The surface this nanobody covers lies on an HNH nuclease domain-containing protein from Bacillales. It combines helices, which expose both aliphatic and charged side chains, with neighbouring loops and strands rich in hydrogen-bonding groups.

Target sequence: MTKTLQKRYKGCKAKLYKIQDMVFVPIHAQRHKTNLCFSQDICNYTADGRTKIHDNLKAINKNVLSSVMKRFIPYRTIEYNDNRISRFIAQYGKCAVTGIELGKSDWHCHHKKPYHLSRDDSYSNLIVLHESVHRLLHLKDAGKIKILVDVLQLNNKQIGKVNELRKQCNNYTI

Starting binder sequence: EVQLVESGGGVVQPGGSLRLSCVASRIDFGRKSFAWYRQTPGNQRDWLATITRKGDTLYADSVKGRFTVSRDNAKNTVYLQMNSLRPEDTALYYCRDHISPYWGQGTLVTVSS

In silico complex, binder last:
């Protein structure tokens, strides 16, 4: 993080997002009147960082990204809200299991270890998933599981990822 | 390039029924699963129902028993039969081939007395 960014955001309580030497500022950290999730100063600090940020942002629909950045979930912690945005960007706006491109509202930021047991909003415990994958993690009915596996057209590698997530939620393998 | 066109929305009184249609083009319709969603202003889209390529169905608890999804592969059309409509069913309704990130414009359903 450069001295300019440290000076500009000194005293900000919201966690700054960092991807490969670039720092993002979430919308709620920019006070009430700004429309930007990160400043142009972040884009100007390194040529390599500017290229990587533009590559990630080019892969994500701008309307979807804006919607994600503007949405604050009031019953969740600031850490959860910040890490939700970071995960979405880090996954290129795609489901971690299927690679399905995500829209404004067809996905969940899921706790790998359940929140009620772990209270863990850390980046490593969060993962962004398409809503049907998220539903598949919690289903117990074999008939409904078979239907969703078919709908998602999951291959064996993807089923393995689902089973890893299901085990972390204390659920059977499928 | 995939196109999904929703229709059949309108204004209806509580307790009434509507049938929505979703015509899909530029898609191998018979090999795809489809889903219906709805969205109210300021909220994210809620999943309602899914129909697989084999015709198996799933429903959200909020609509189970009132809504029925069906498909006609000859017409490349998915239907949502909505019965016993309530004011909280007022929304913009969308269909989607379940995996694709593309959305149509939707069809508006208004349930009011």
């Amino acid at each position: 993080m450069t001295k300019t960014l440290q000076k500009r955001y000194k005293g900000c309580k919201a966690k700054l997002y960092k991807i490969q030497d670039m720092v993002f500022v979430p919308i709620h950290a920019q006070r009430h009147k700004t429309n930007l999730c990160f400043s142009q100063d972040i884009c100007n600090y390194t040529a390599d960082g500017r290229t990587k940020i533009h590559d990630n942002l080019k892969a994500i629909n701008k309307n979807v990204l804006s919607s994600v950045m503007k949405r604050f979930i009031p019953y969740r912690t600031i850490e959860y809200n910040d890490n939700r945005i970071s995960r979405f960007i880090a996954q290129y706006g795609k489901c971690a299991v299927t690679g399905i491109e995500l829209g404004k509202s067809d996905w969940h930021c899921h706790h790998k270890k359940p929140y009620h047991l772990s209270r863990d909003d850390s980046y490593s415990n969060l993962i962004v998933l398409h809503e049907s994958v998220h539903r598949l993690l919690h289903l117990k009915d074999a008939g409904k599981i078979k239907i969703l596996v078919d709908v998602l057209q999951l291959n064996n590698k993807q089923i393995g990822k689902v089973n890893e997530l299901r085990k972390q939620c204390n659920n059977y393998t499928i | 390039e995939v196109q999904l066109v929703e229709s059949g929305g309108g204004v209806v009184q509580p307790g009434g029924s509507l049938r929505l249609s979703c015509v899909a083009s530029r898609i191998d319709f018979g090999r795809k699963s489809f889903a219906w969603y709805r969205q109210t202003p300021g909220n994210q889209r809620d999943w309602l129902a899914t129909i697989t390529r084999k015709g198996d169905t799933l429903y959200a608890d909020s609509v189970k028993g009132r809504f029925t999804v069906s498909r006609d592969n000859a017409k490349n059309t998915v239907y949502l039969q909505m019965n016993s409509l309530r004011p909280e069913d007022t929304a913009l309704y969308y269909c989607r081939d379940h995996i694709s990130p593309y959305w149509g414009q939707g069809t508006l359903v208004t349930v009011s007395s």

All structures and binding effects here are computed rather than measured, and may be mistaken. Residues are numbered sequentially along each chain, not by an antibody scheme. Each round edits the parent sequence, meaning the best binder design so far.

## Round 1: D56N

Note: D56N is expected to leave the complex with the target essentially unchanged. In CDR2, D56 rests against target I147, whereas the neutral asparagine finds no lasting partner. Neither the charge nor that contact seems to matter much, and the parent sequence keeps D56.

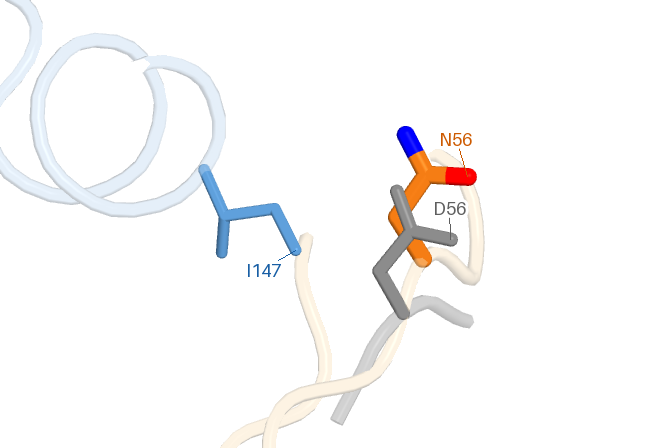
D56N beside target I147, with the old side chain gray, the new one orange and target residues blue. Throughout, dashed lines are the polar contacts of just the one model drawn; some don't hold up in repeat predictions, and the text doesn't count them.

## Round 2: S33I and I99F

Introduced together, S33I and I99F are a predicted setback for binding. S33 in CDR1 touches target V151, and I99 in CDR3 lies against target I100, L152 and Q153. The variant cannot be placed reliably on the target. Both replacements add bulk, so crowding is plausible at either site.

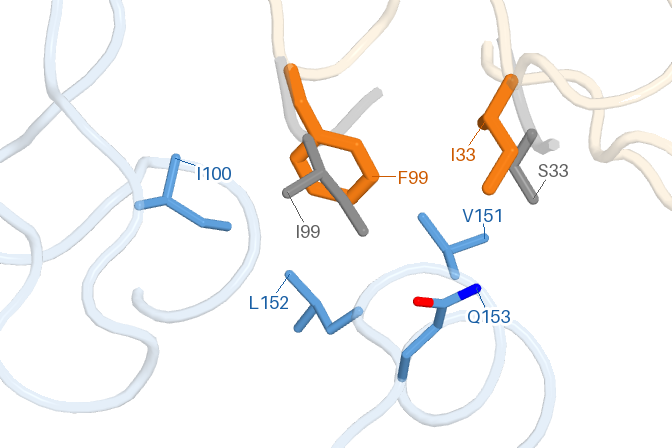
S33I and I99F with target I100, V151, L152 and Q153.

## Round 3: L58E and R96T

For the L58E and R96T variant, the modelled interface binds worse. L58 in CDR2 sits against target K144, I147 and L148, while R96 in CDR3 forms a salt bridge with target D106. No dependable binding mode emerges. The cost could come from putting a carboxylate on a largely nonpolar patch, from shortening residue 96, or both.

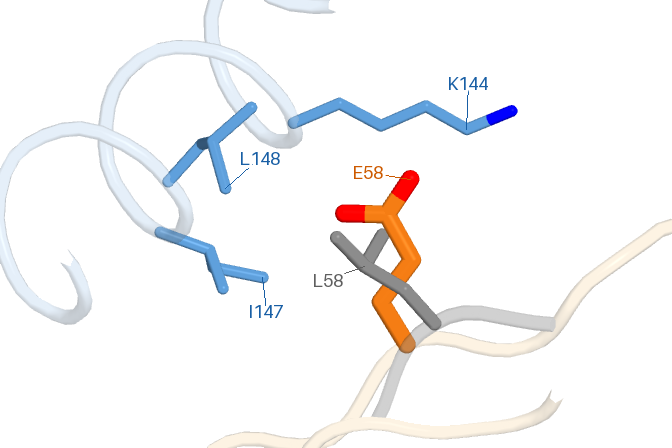
L58E with target K144, I147 and L148.

## Round 4: L58R

Note: L58R is expected to weaken the complex. The variant's placement is uncertain, but this single edit isolates position 58. Arginine probably suits target I147 and L148 less well than leucine does, and it would bring positive charge close to target K144.

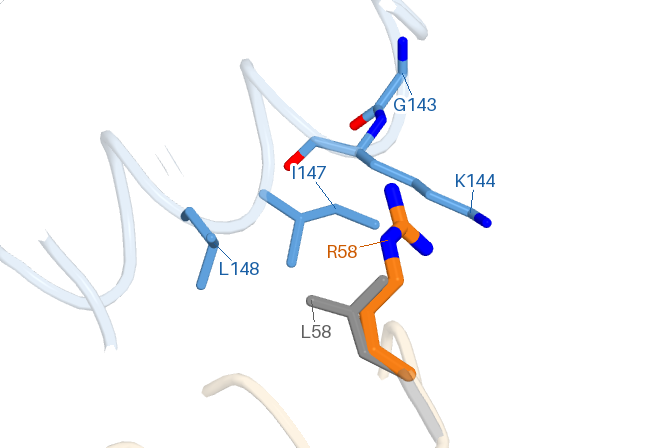
L58R overlaid on the parent's pose, with target G143, K144, I147 and L148.

## Round 5: S33W

In this binder, S33W is a setback for predicted binding. The small serine fits against target V151, whereas the tryptophan variant yields no trustworthy complex. An indole ring may need more room than this site offers.

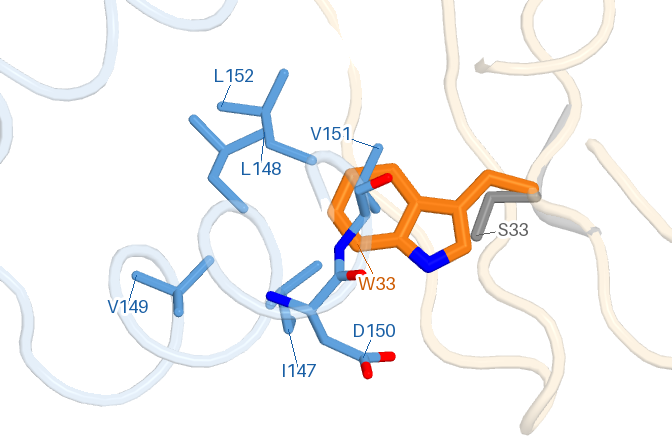
S33W overlaid on the parent's pose, with target residues I147 through L152.

## Round 6: H98W

The H98W variant is predicted to bind worse. H98 in CDR3 hydrogen-bonds to target S132 and leans on target V151. Tryptophan is larger and lacks histidine's acceptor nitrogen, so it may be unable to do both jobs, though the model is too uncertain to show its contacts.

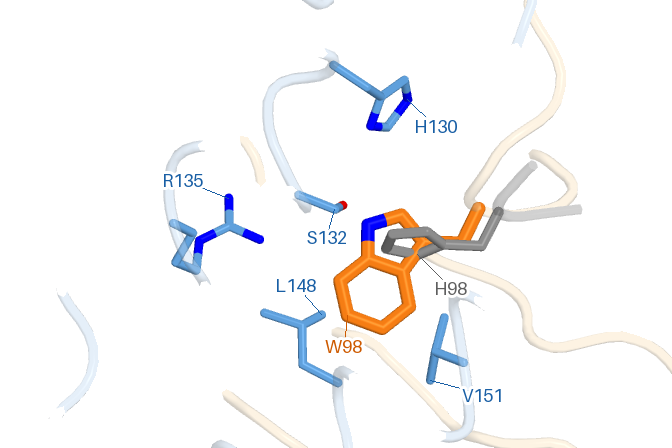
H98W with target H130, S132, R135, L148 and V151.

## Round 7: L58Y and R96N

Note: L58Y with R96N is expected to weaken the complex. Tyrosine puts a broad ring where leucine meets target K144, I147 and L148, and asparagine cannot keep the salt bridge to target D106. With no reliable structure for the variant and two edits at once, the cause stays open.

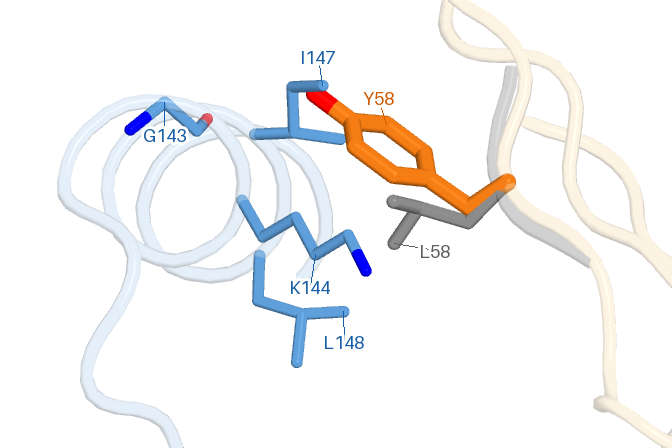
L58Y overlaid on the parent's pose, near target K144, I147 and L148.

## Round 8: D56Q and L58P

Made together, D56Q and L58P set back computed binding. Both original residues touch target I147, and the variant settles into no convincing arrangement. Proline removes a backbone hydrogen-bond donor and could distort this stretch of CDR2. The tolerance of D56N makes proline the likelier cause, but glutamine is not tested alone.

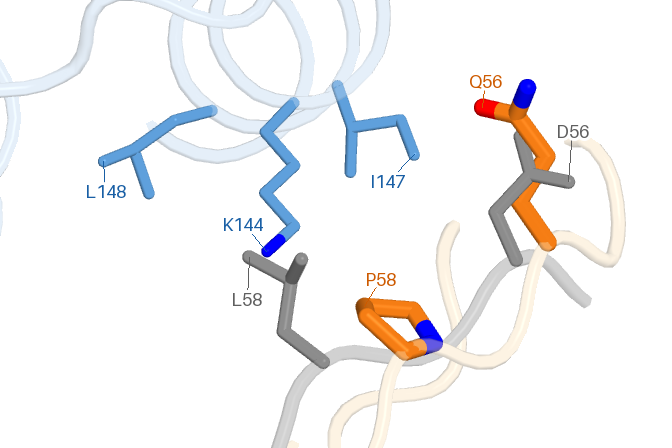
D56Q and L58P with target K144, I147 and L148.

## Round 9: S33D and L58F

For the S33D and L58F variant, the interface is predicted to bind worse. Aspartate would place a charge against nonpolar target V151. Phenylalanine stays hydrophobic, but its flat ring may fit target I147 and L148 less well than branched leucine. The binding geometry is unresolved, so both explanations are tentative, and the starting design remains the parent sequence.

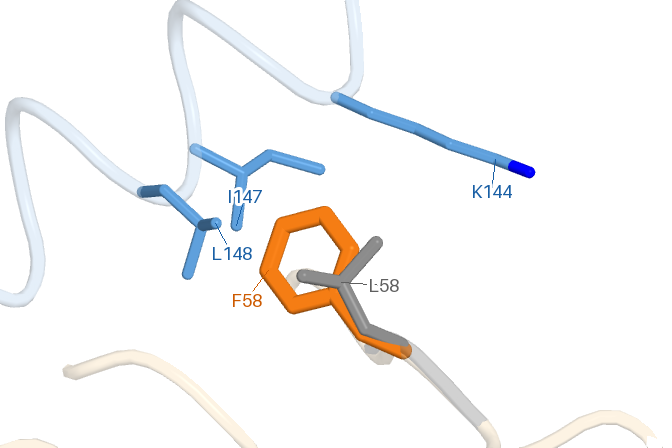
L58F overlaid on the parent's pose, near target K144, I147 and L148.

## Round 10: R96Y and I99N

Note: R96Y with I99N is expected to strengthen the complex greatly. Position 96 trades its salt bridge with target D106 for packing and a hydrogen bond with target H130, a combination well suited to tyrosine's ring and hydroxyl. Position 99 gives up contact with target I100, L152 and Q153, and its new amide hydrogen-bonds to the backbone of target V151.

The binder's framework also engages further. Q39 hydrogen-bonds to target S105, Q44 bonds to the backbone of target W107, and W103 settles against target D106. This suggests a better fit across the interface, although neither edit can be credited alone. Both enter the parent sequence.

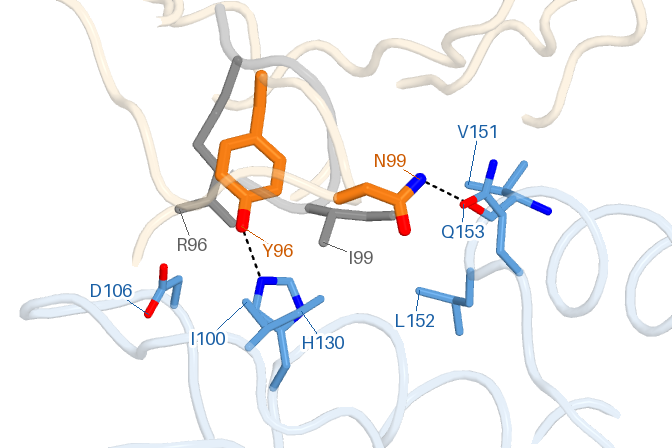
R96Y and I99N with target I100, D106, H130, V151, L152 and Q153.

## Round 11: T52S

Introduced into this binder, T52S is a large predicted improvement for binding. In CDR2, threonine only grazes target I147 and V151, and serine just as lightly brushes target D150 and V151. Binder L58 regains contact with target L148. Removing a methyl group may let CDR2 seat better, but these small shifts hardly explain the size of the gain. S52 is carried forward.

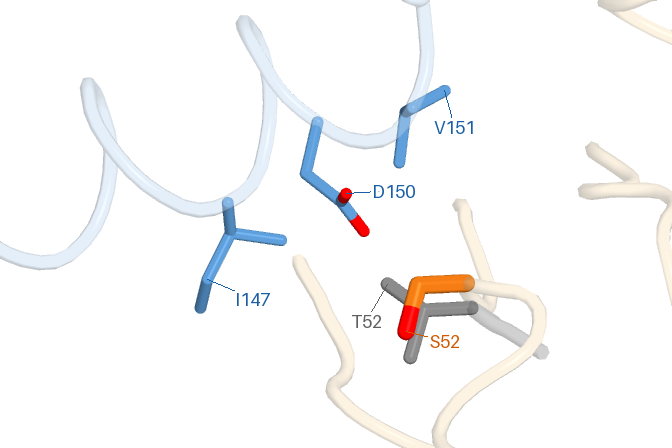
T52S with target I147, D150 and V151.

## Round 12: S52G and L58M

For the S52G and L58M variant, the modelled interface binds far worse. Glycine keeps only a faint contact with target V151, and methionine reaches target K144 and L148 but loses I147. Both residues are more flexible than those they replace, which may loosen CDR2 against the helix. Neither is kept.

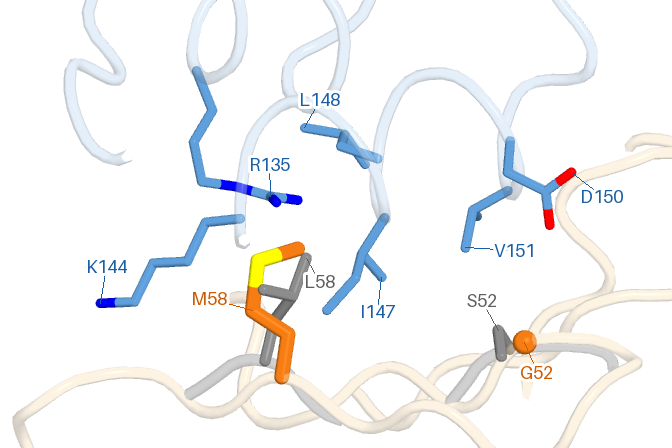
S52G and L58M with target K144, I147, L148, D150 and V151.

## Round 13: T50Y and R53N

Note: T50Y with R53N is expected to weaken the complex severely. In the parent's CDR2, T50 rests on target V151, while R53 holds target D150 through a salt bridge and a hydrogen bond to its backbone. The variant has no credible docked position. Tyrosine may crowd the helix, and asparagine gives up both arginine's charge and its reach.

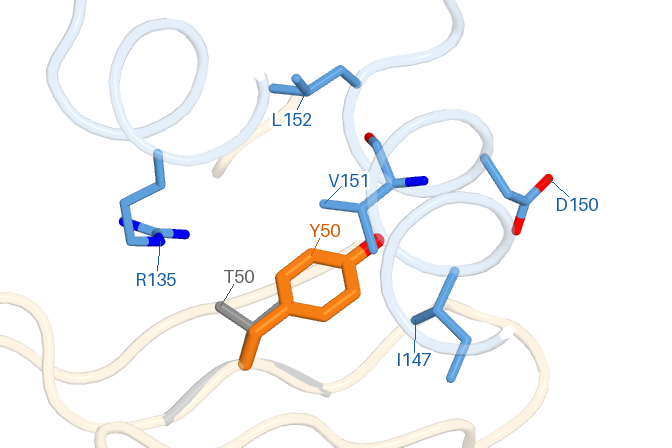
T50Y overlaid on the parent's pose, with target R135, I147, D150, V151 and L152.

## Round 14: S33Y and N99R

Introduced together, S33Y and N99R are a major setback for predicted binding. Y33 keeps contact with target V151 and adds a hydrogen bond to target Q153, while R99 bonds to the target backbone at L152 instead of V151. Binder Y96 and P101 gain contacts with target D106 and E101, respectively.

However, framework residues Q39, Q44 and R45 lose their hydrogen bonds to target S105 and W107. The larger side chains may shift the binder, gaining local contacts at the expense of distant ones.

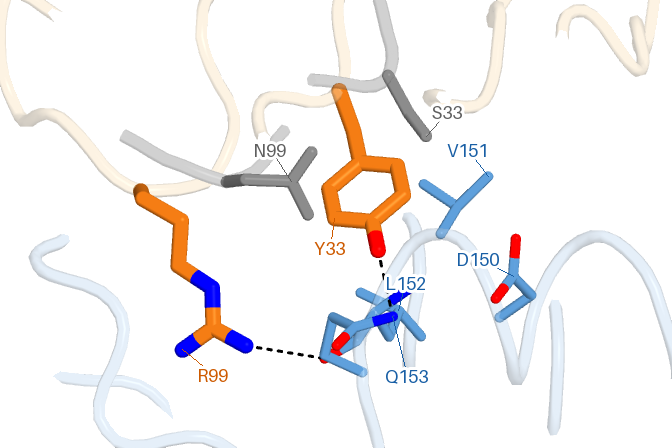
S33Y and N99R with target D150, V151, L152 and Q153.

## Round 15: R31K and K54G

The R31K and K54G variant is predicted to bind about as well as the parent sequence. Either basic residue at CDR1 position 31 only skims target Q153, and glycine at CDR2 position 54 removes a marginal contact with target D150. Binder N99 picks up contact with target Q153. Both edited positions appear peripheral, and neither edit is retained.

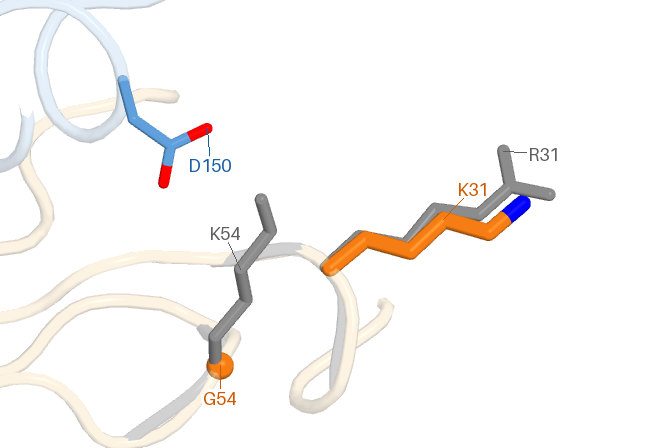
R31K and K54G with target D150.

## Round 16: T50L and L58Q

Note: T50L with L58Q is expected to weaken the complex. L50 exchanges threonine's packing against target V151 for glancing contacts with target R135, I147, L148 and V151. Q58 still meets target K144 and I147 and hydrogen-bonds to the K144 backbone, but loses target L148. Binder N99 also bonds to target Q153. The new hydrogen bonds apparently do not repay the lost nonpolar packing.

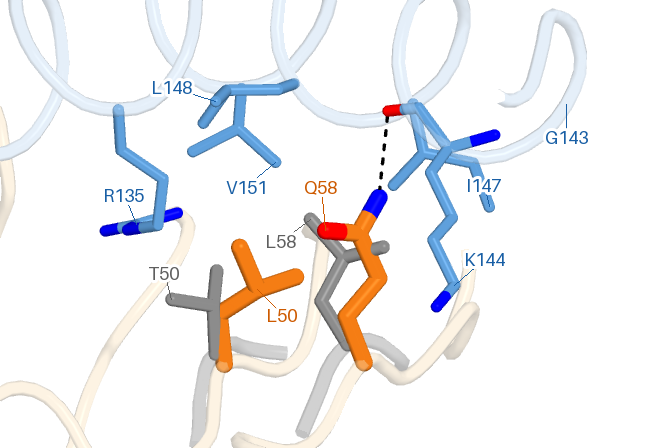
T50L and L58Q with target R135, K144, I147, L148 and V151.

## Round 17: Y102A

In this binder, Y102A is a predicted improvement for binding. Neither residue at this CDR3 position makes a persistent target contact, though nearby N99 now lies against target Q153. Removing the ring may let the loop adjust, but the contacts offer no firm explanation. A102 joins the parent sequence.

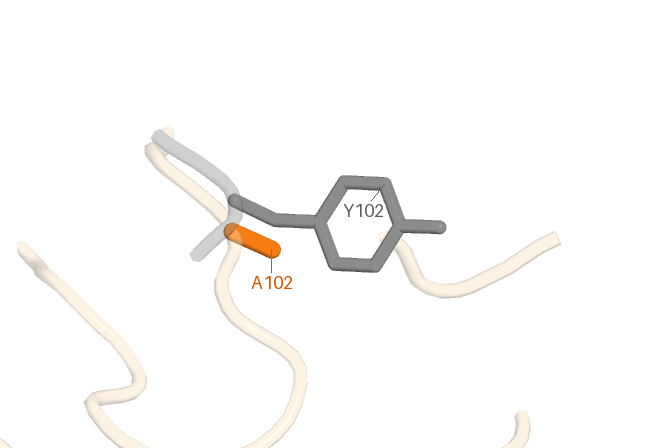
Y102A, with no target residue close enough to be drawn.

## Round 18: Y96F and N99I

For the Y96F and N99I variant, computed binding is about the same. F96 stays against target H130 without the hydrogen bond. I99 loses the bond to the target V151 backbone but touches target L152 and Q153. Binder H98 gains contact with target L152, while binder P101 leaves target I100. Nonpolar packing may offset the lost hydrogen bonds, so neither bond looks indispensable. The parent sequence is unchanged.

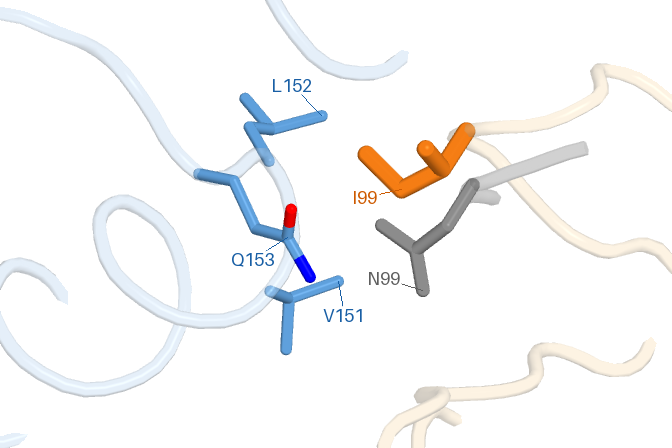
N99I with target V151, L152 and Q153.

## The resulting design

The best design carries T52S, R96Y, I99N and Y102A. It has a confidently modelled interface and is predicted to bind far better than the starting design.

Final binder sequence: EVQLVESGGGVVQPGGSLRLSCVASRIDFGRKSFAWYRQTPGNQRDWLATISRKGDTLYADSVKGRFTVSRDNAKNTVYLQMNSLRPEDTALYYCYDHNSPAWGQGTLVTVSS

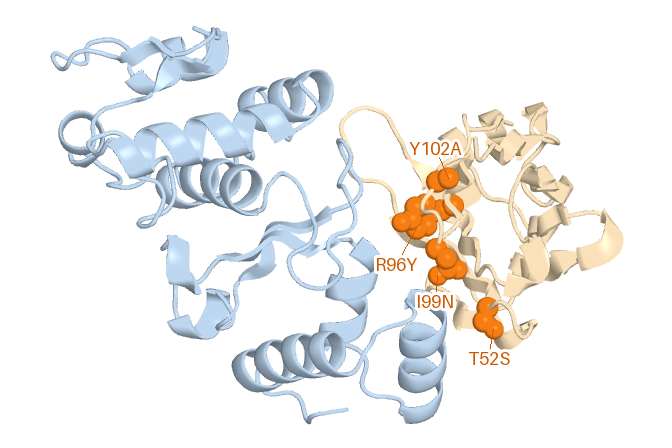
The whole final complex, with the target pale blue, the binder pale orange and side chains that differ from the start as orange spheres.

Along the target helix from K144 to L152, the predictions favor compact binder residues at S33, T50 and S52, with H98 against target V151 and R53 paired with target D150. They favor leucine at 58, covering target K144, I147 and L148. Every variant replacing it fares worse, although only arginine is tested alone.

In CDR3, the predictions favor an aromatic ring at 96 against target H130, accompanied by asparagine or isoleucine at 99 in the pairings tested, and alanine over tyrosine at 102. The framework carries the rest of the modelled interface: Y37 and W47 meet target E131 and R135, while Q39, Q44, R45 and W103 hold target S105 through W107.

Binder positions 31, 54 and 56 tolerate some change. The edits to avoid are those that add bulk around target V151, put charge at binder position 58, or gain loop contacts while pulling the framework away from the target.